# Nanobody design against an HTH cro/C1-type domain protein

The target is a small protein containing a helix-turn-helix (HTH) domain of the cro/C1 type. Its site is mostly helical, with nonpolar side chains bordered by charged and polar ones. The structures and binding effects described here may be plausible, but all are computed and none is measured.

Target sequence: MTNERSTSVWDALFDSPEEAENLRLRAKLMRVLTKMVRCWDLPQKDAARRLHLTQPRLSDLLNGKIDKFSLDALVNILAHTDLEVDFTVKKKSA

Starting nanobody: EVQLVESGGGLVQAGGSLRLSCVASGIDISSHPLAWYRQPPGNERDWVATIGKTKAVYADSVKGRFTVSRDNAKNTLYLQMNSLEPEDTATYYCWDDLFQIWGQGTLVTVSS

The predicted pose of the binder on its target:
């Protein structure tokens, strides 16, 4: 998913291209958020407050429970950070 | 602390079988795309197999001989290796593709 050489392997894991692309994007956002929260090195209570999340919701994020987070949910969490989401759409490699 | 820990490696005769395990802690690997890679001595790390929720994809060199599976209740990834050949000698690593985390590796040595 983050390894461009495995793009065709990634797509083969799913029944539909929408599932594949949606998960790829959610995974990218979840990685960014979890990496940032870990770098803060704050008590979980304080990190959750900064993101406007409950502690259980933050725990789900940090534990990588991807099925509990929609793309919209991840974008909304990012809105409470100093990060700005910007992305480029490009043709898939052969 | 987030960790992937492989086990089950060892010395085996050509034609034999081994089952490798990769136990995750500090993360829930349910629904994660997970993979096995291997690094033969003095060589680059090569892709072996990837498993999603229900489907698996294999490198041509292991297709039909290796089977990847998962047990989400145990937070564990498995690699069943059958009909082992000396060319399968390598350190085997598990990989969580969602969080891009490597395990520590487990050595498999296949003697002729």
């Amino acid at each position: 998913m983050t390894n461009e050489r495995s793009t065709s392997v990634w797509d083969a894991l799913f029944d539909s291209p929408e599932e594949a692309e949606n998960l790829r994007l959610r995974a990218k956002l979840m990685r960014v958020l979890t990496k940032m929260v870990r770098c803060w090195d704050l008590p979980q209570k304080d990190a959750a407050r900064r993101l406007h999340l409950t502690q259980p919701r933050l725990s789900d994020l940090l534990n990588g429970k991807i099925d509990k987070f929609s793309l919209d949910a991840l974008v909304n969490i990012l809105a409470h950070t100093d990060l700005e989401v910007d992305f480029t759409v490009k043709k898939k490699s052969a | 602390e987030v960790q992937l820990v492989e086990s089950g490696g060892g010395l085996v005769q050509a034609g034999g079988s081994l089952r490798l395990s990769c136990v995750a802690s500090g993360i829930d690997i349910s629904s994660h795309p997970l993979a096995w890679y291997r690094q033969p001595p003095g060589n680059e790390r090569d892709w072996v197999a990837t498993i999603g929720k229900t489907k698996a994809v294999y490198a041509d060199s292991v297709k039909g001989r290796f089977t990847v599976s998962r047990d989400n209740a145990k937070n564990t990834l498995y690699l069943q290796m059958n009909s082992l050949e000396p060319e399968d000698t390598a350190t085997y690593y598990c990989w969580d593709d969602l969080f891009q985390i490597w395990g520590q590796g487990t050595l498999v040595t296949v003697s002729s």

Numbering runs sequentially along each chain, with no antibody scheme. At the start, the binder's CDR1 lies along target N63, G64, K65 and D67, its CDR2 covers target V9, A12 and L13, and its CDR3 reaches target A27, M30, R31 and I66. Each candidate is made from the running best and compared with it.

## D97L

Binder D97, in CDR3, only grazes target M1, W10 and R31. Applied to this binder, D97L is predicted to be beneficial for binding, and the candidate becomes the running best. The leucine rests against target W10, and binder F99 gains contact with target R31. An uncharged side chain probably suits the indole ring better than a carboxylate, which is costly to shield from water.

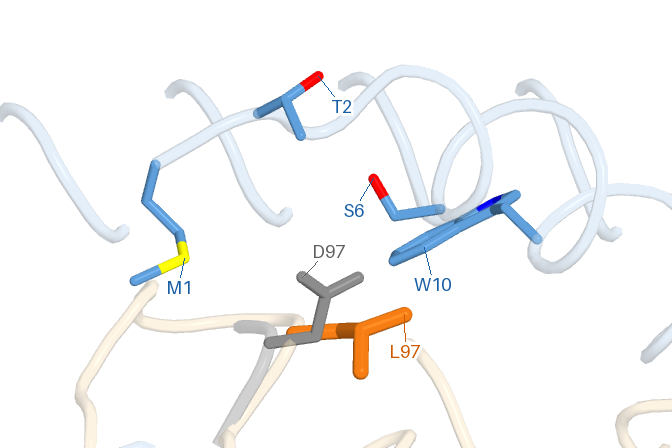
D97L beside target M1, S6 and W10, with the old side chain gray, the new one orange and target residues blue. Dashes in these pictures mark polar contacts in a single prediction; the discussion ignores those that don't recur across predictions.

## G52Y

Binder G52, in CDR2, makes only faint contact with target L13. Following G52Y, predicted binding is reduced, and the change is dropped. The tyrosine covers target L13, F14 and L23, while binder F99 loses target R31. The ring seems a good match for this nonpolar patch, so the contacts do not readily explain the decline.

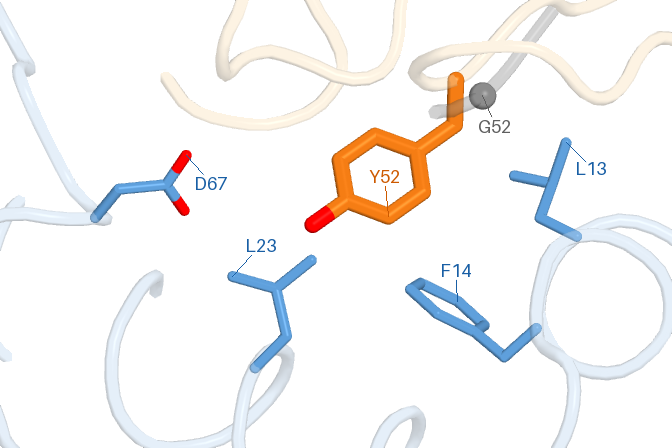
G52Y with target L13, F14 and L23.

## G52I/F99M

Binder G52 again sits at the edge of target L13, while F99 in CDR3 lies against target M30, R31, T34 and G64. As a result of G52I/F99M, predicted affinity is lost, and the pair is not kept. The isoleucine reaches target L13 and F14, and the methionine retains only M30 and T34. Reduced coverage could be responsible, as could a branched residue in place of flexible glycine.

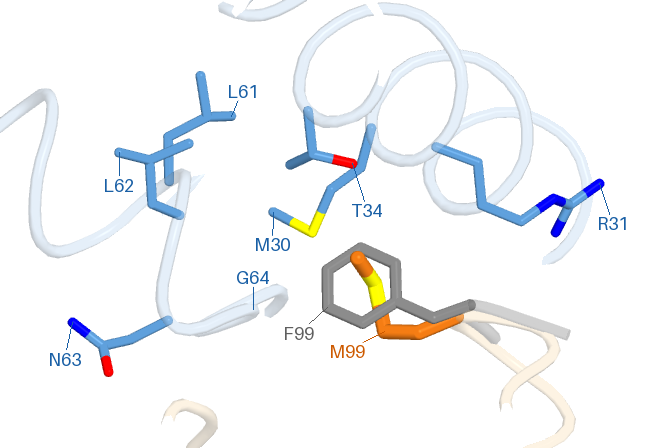
F99M with target M30, R31, T34 and G64.

## I27L/D28Y/G52N/L97Q

In CDR1, binder I27 touches target N63, and D28 forms a backbone hydrogen bond with N63 while contacting K65. Binder G52 skims target L13, and L97 meets W10. Together, these changes are predicted to be detrimental, so the running best stands.

Binder Y28 keeps the backbone bond, Q97 stays on target W10, and N52 hydrogen-bonds to the target L13 backbone. However, L27 nearly leaves target N63, and binder F99 loses target R31 and T34. Those losses may outweigh the new bond.

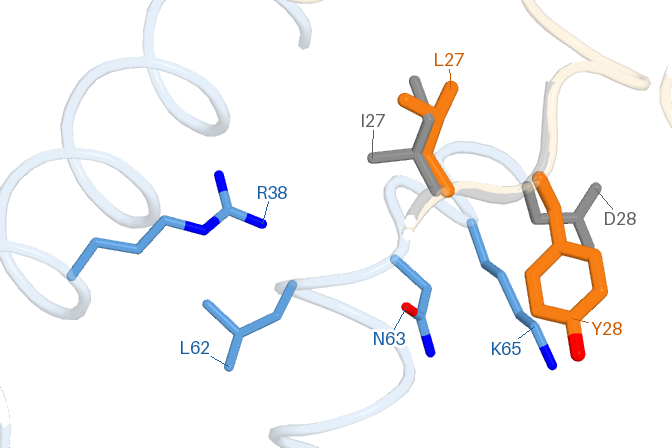
D28Y and I27L near target N63 and K65.

## W95L/Q100D

In CDR3, binder W95 has no steady target contact, and Q100 leans on target R31. Following W95L/Q100D, modelled binding weakens, and both changes are discarded. L95 hardly reaches the target, D100 trades target R31 for a salt bridge with R5, and binder F99 loses target T34. An exposed ion pair may be poor compensation, or the tryptophan may help support the loop.

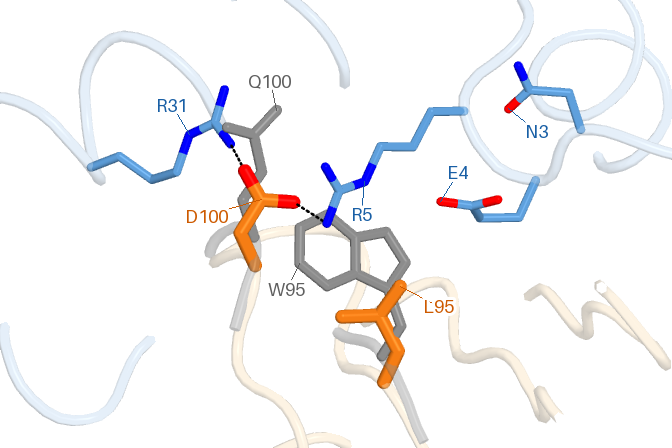
Q100D and W95L with target E4, R5 and R31.

## T50F/G52Y/L98I/F99M

In CDR2, binder T50 touches target V9 and L13, and G52 grazes L13. In CDR3, L98 contacts target A27 and I66 and has a backbone hydrogen bond to R31, while F99 spans M30, R31, T34 and G64. With this set, predicted affinity is gained, and the candidate becomes the running best.

F50 sits on target V9 and L13, I98 adds L23 to the leucine's contacts, and M99 holds M30 and T34. Y52 covers target L13, F14 and L23 and hydrogen-bonds to E19. Binder K53 also pairs with target E19, while S31 still touches target D67 but loses its hydrogen bond.

G52Y fares worse alone, where it lacks the bond to E19, so its value seems to depend on its surroundings. Fuller nonpolar coverage and the links to E19 plausibly help, though no single change can take the credit.

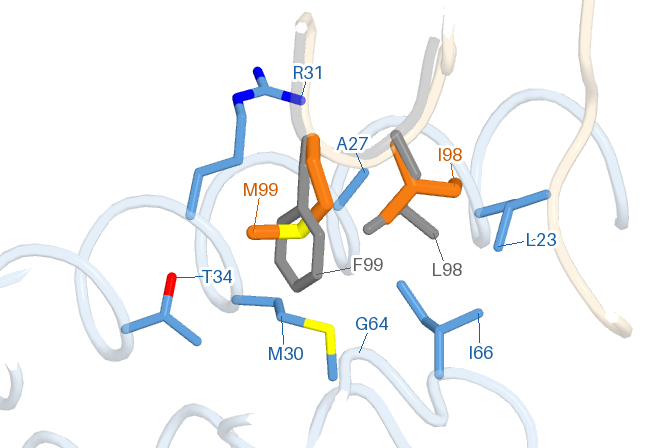
F99M and L98I among target L23, A27, M30, T34 and I66.

## S31V/P33A

In CDR1, binder S31 touches target D67, and P33 nestles against target W10 and L23. Applied to this binder, S31V/P33A is predicted to be strongly detrimental and is not carried forward. V31 contacts target K65 instead, and A33 merely brushes L13. Binder I27 loses target N63, and Y52 loses its bond to E19. Proline probably both fills nonpolar space and stiffens the loop, although the valine may share the blame.

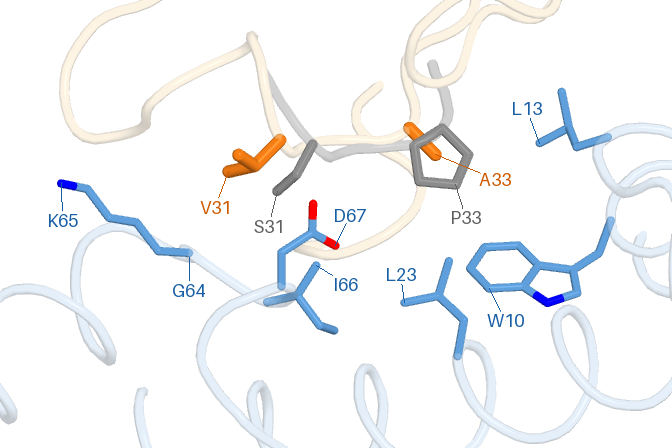
S31V and P33A with target W10, L23, K65 and D67.

## G26S/S31R

Binder G26, in CDR1, lies at the fringe of target R38, L62 and N63, and S31 touches target D67. Following G26S/S31R, predicted binding is essentially unaltered, and the running best stays. The serine remains peripheral. The new arginine forms a salt bridge with target D67, but binder I27 loses target N63. These effects may cancel, or the bridge may be too exposed to add much.

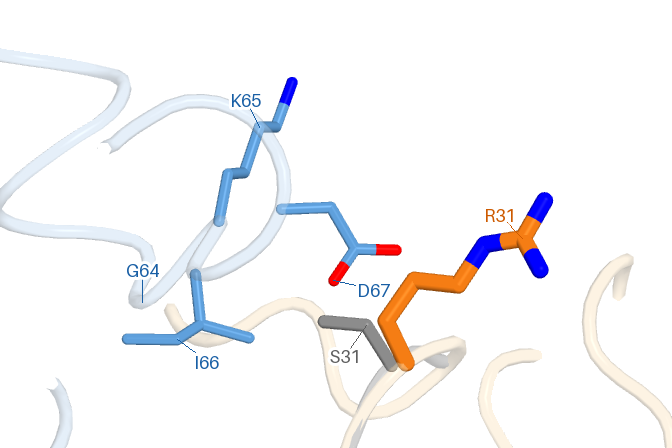
S31R beside target K65 and D67.

## V57I

Binder V57, in CDR2, rests on target A12. With V57I, computed affinity is neither gained nor lost to any clear degree, and valine is retained. The isoleucine contacts target V9 and L13 instead, apparently exchanging one small nonpolar contact area for another.

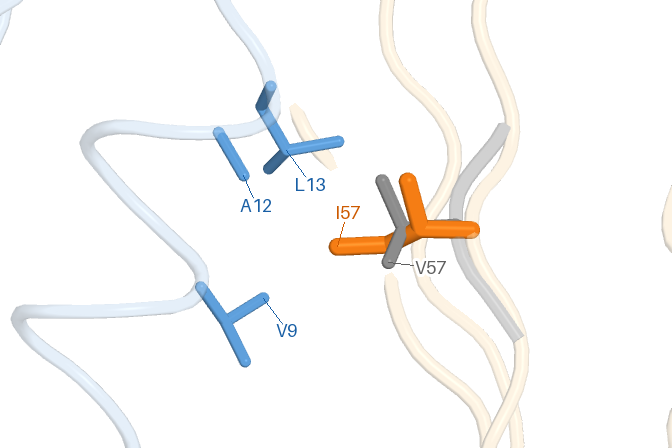
V57I with target V9, A12 and L13.

## D28K/F50R/Y52L/I98V

Binder D28 meets target N63 and K65, and F50 covers V9 and L13. Y52 spans target L13, F14 and L23 and bonds to E19, while I98 contacts L23, A27, I66 and R31. The combination is predicted to be detrimental and is set aside.

K28 preserves the aspartate's contacts, but R50 gives up target L13 for W10. Neither L52 nor V98 reaches target L23, and both Y52's bond and binder K53's salt bridge to E19 disappear. Shorter side chains and a charge on the nonpolar patch likely worsen the fit.

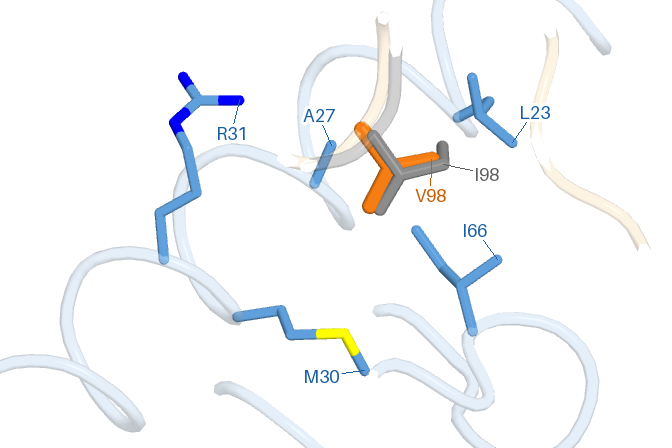
I98V with target L23, A27 and I66.

## I27H/F50V/Y52D/I98N

Binder I27 touches target N63, and F50, Y52 and I98 cover the nonpolar surface that includes target V9, L13, F14, L23 and I66. Following these changes, predicted binding is reduced, and none is kept.

The binder shifts on the target. H27 scarcely meets target N63, and binder D28 loses N63 and K65. V50 keeps target V9 and L13, D52 retains only L13, and N98 turns to hydrogen-bond with the G64 backbone. Polar groups at 52 and 98 probably anchor poorly on this surface.

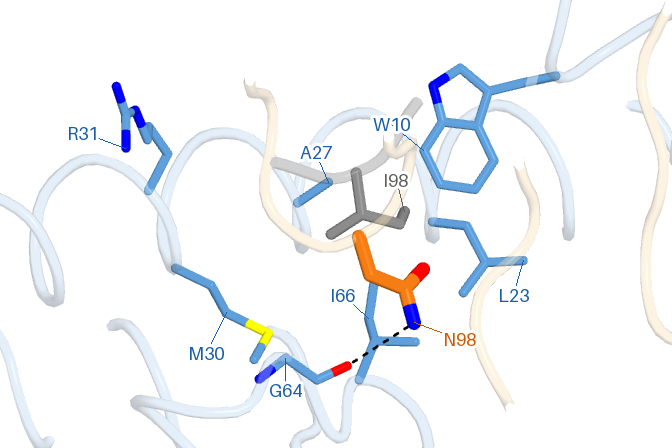
I98N with target L23, A27, G64 and I66.

## Y52W

Binder Y52 lies over target L13, F14 and L23 and hydrogen-bonds to E19. As a result of Y52W, predicted affinity falls, so tyrosine stays. Tryptophan covers the same nonpolar residues but makes no bond to E19, and binder V57 loses target A12. This isolated change suggests that the tyrosine hydroxyl matters here, although the extra bulk may also hurt.

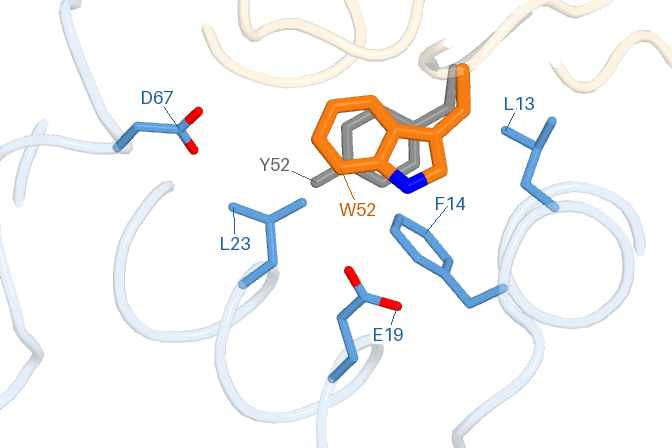
Y52W with target L13, F14, E19 and L23.

## I98F

Binder I98 fits among target L23, A27 and I66, with a backbone hydrogen bond to R31. Applied to this binder, I98F is predicted to be highly detrimental and is rejected. The ring keeps most of those contacts but exchanges target L23 for M30 and G64. Binder D28 and S31 lose target K65 and D67, respectively. Phenylalanine seems too bulky for this space and may pry CDR1 away.

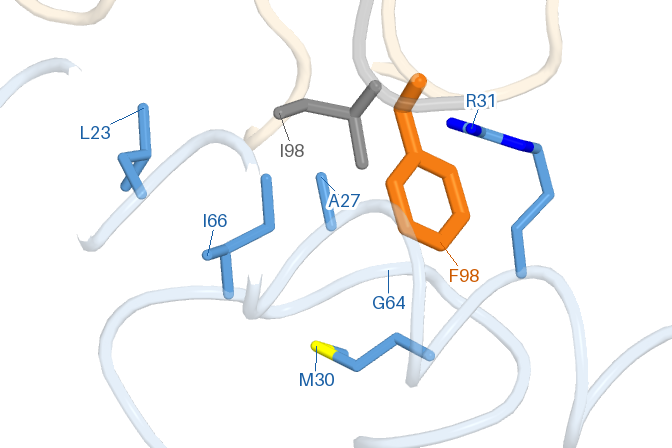
I98F with target L23, A27, M30, G64 and I66.

## G26W

Binder G26 comes only loosely near target R38, L62 and N63. Following G26W, modelled binding is about the same, and glycine stays. Even tryptophan only skims target L62 and N63, suggesting that this position has little surface to grip. A salt bridge appears elsewhere, between binder framework D46 and target R5, without evident benefit.

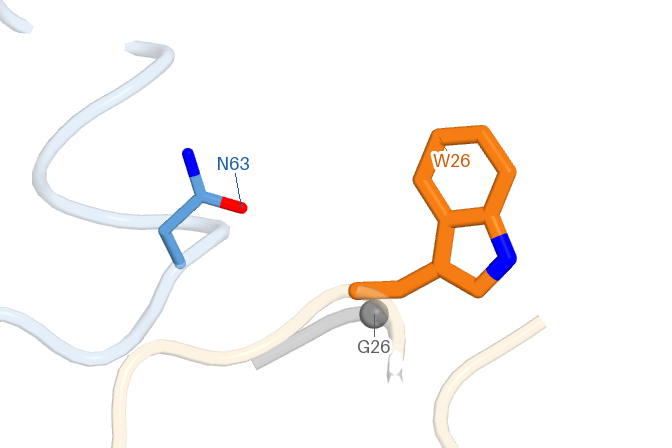
G26W near target N63.

## L34M/L97N

Binder L34, in CDR1, has no lasting target contact, and L97 rests on target W10. As a result of L34M/L97N, predicted affinity is gained, making this the running best. M34 remains off the interface, and N97 stays against W10. Binder P33 gains target F14, F50 gains W10, and V57 moves from A12 to V9, while M99 loses T34. The pair may subtly reseat the loops on the nonpolar patch, but their contributions cannot be separated.

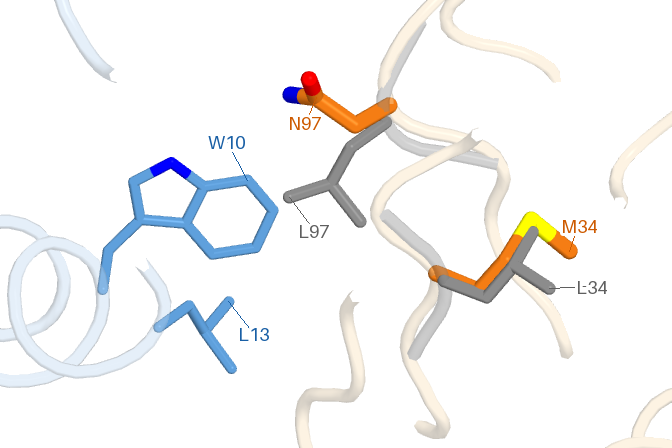
L97N and L34M with target W10 and L13.

## I27Y/D28R/F50R/I98L

Binder I27 and D28 meet target N63, with D28 also touching K65. F50 spreads over target S6, V9, W10 and L13, and I98 contacts L23, A27, I66 and R31. This set is predicted to be detrimental, leaving the running best in place.

Y27 and R28 still touch target N63, but R28 misses K65. R50 loses target S6 and L13, L98 loses L23, and binder K55 loses its salt bridge with target D15. As in the earlier F50R candidate, poorer nonpolar coverage is a likely contributor.

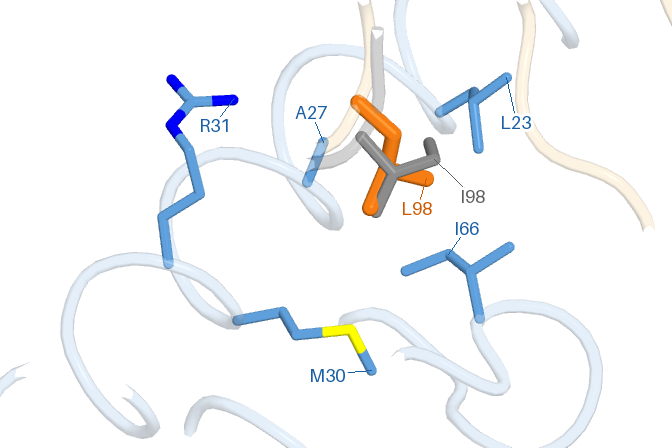
I98L with target L23, A27 and I66.

## The resulting design

The overall best carries L34M, T50F, G52Y, D97N, L98I and F99M. It is predicted to bind far better than the starting nanobody, and its interface is modelled with confidence.

Final sequence: EVQLVESGGGLVQAGGSLRLSCVASGIDISSHPMAWYRQPPGNERDWVAFIYKTKAVYADSVKGRFTVSRDNAKNTLYLQMNSLEPEDTATYYCWDNIMQIWGQGTLVTVSS

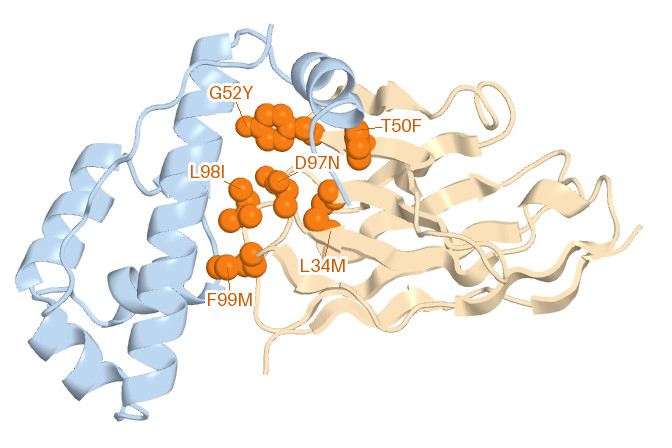
The whole final complex, with the target pale blue, the binder pale orange and side chains that differ from the start as orange spheres.

## What this target wants

The predictions favor close coverage of target V9, W10, L13, F14 and L23 by binder P33, F50 and Y52. Tyrosine at 52 is favored in the setting where it also bonds to target E19. Binder position 98 suits isoleucine, reaching target L23, A27 and I66, with M99 alongside on target M30. Position 97, against target W10, appears to prefer an uncharged side chain, which need not be hydrophobic.

Around this core, the best design keeps hydrogen bonds from binder D28 and H32 to the target backbone at N63 and G64, and salt bridges from binder K53 and K55 to target E19 and D15. Binder positions 26 and 57 tolerate the changes tried without clear gain.

The predictions argue most directly against phenylalanine at 98 and tryptophan at 52. Combined changes also suggest avoiding the loss of P33, charged residues at 50 or 52, and smaller or polar residues at 98. New salt bridges at the rim bring no predicted improvement in candidates that give up other contacts.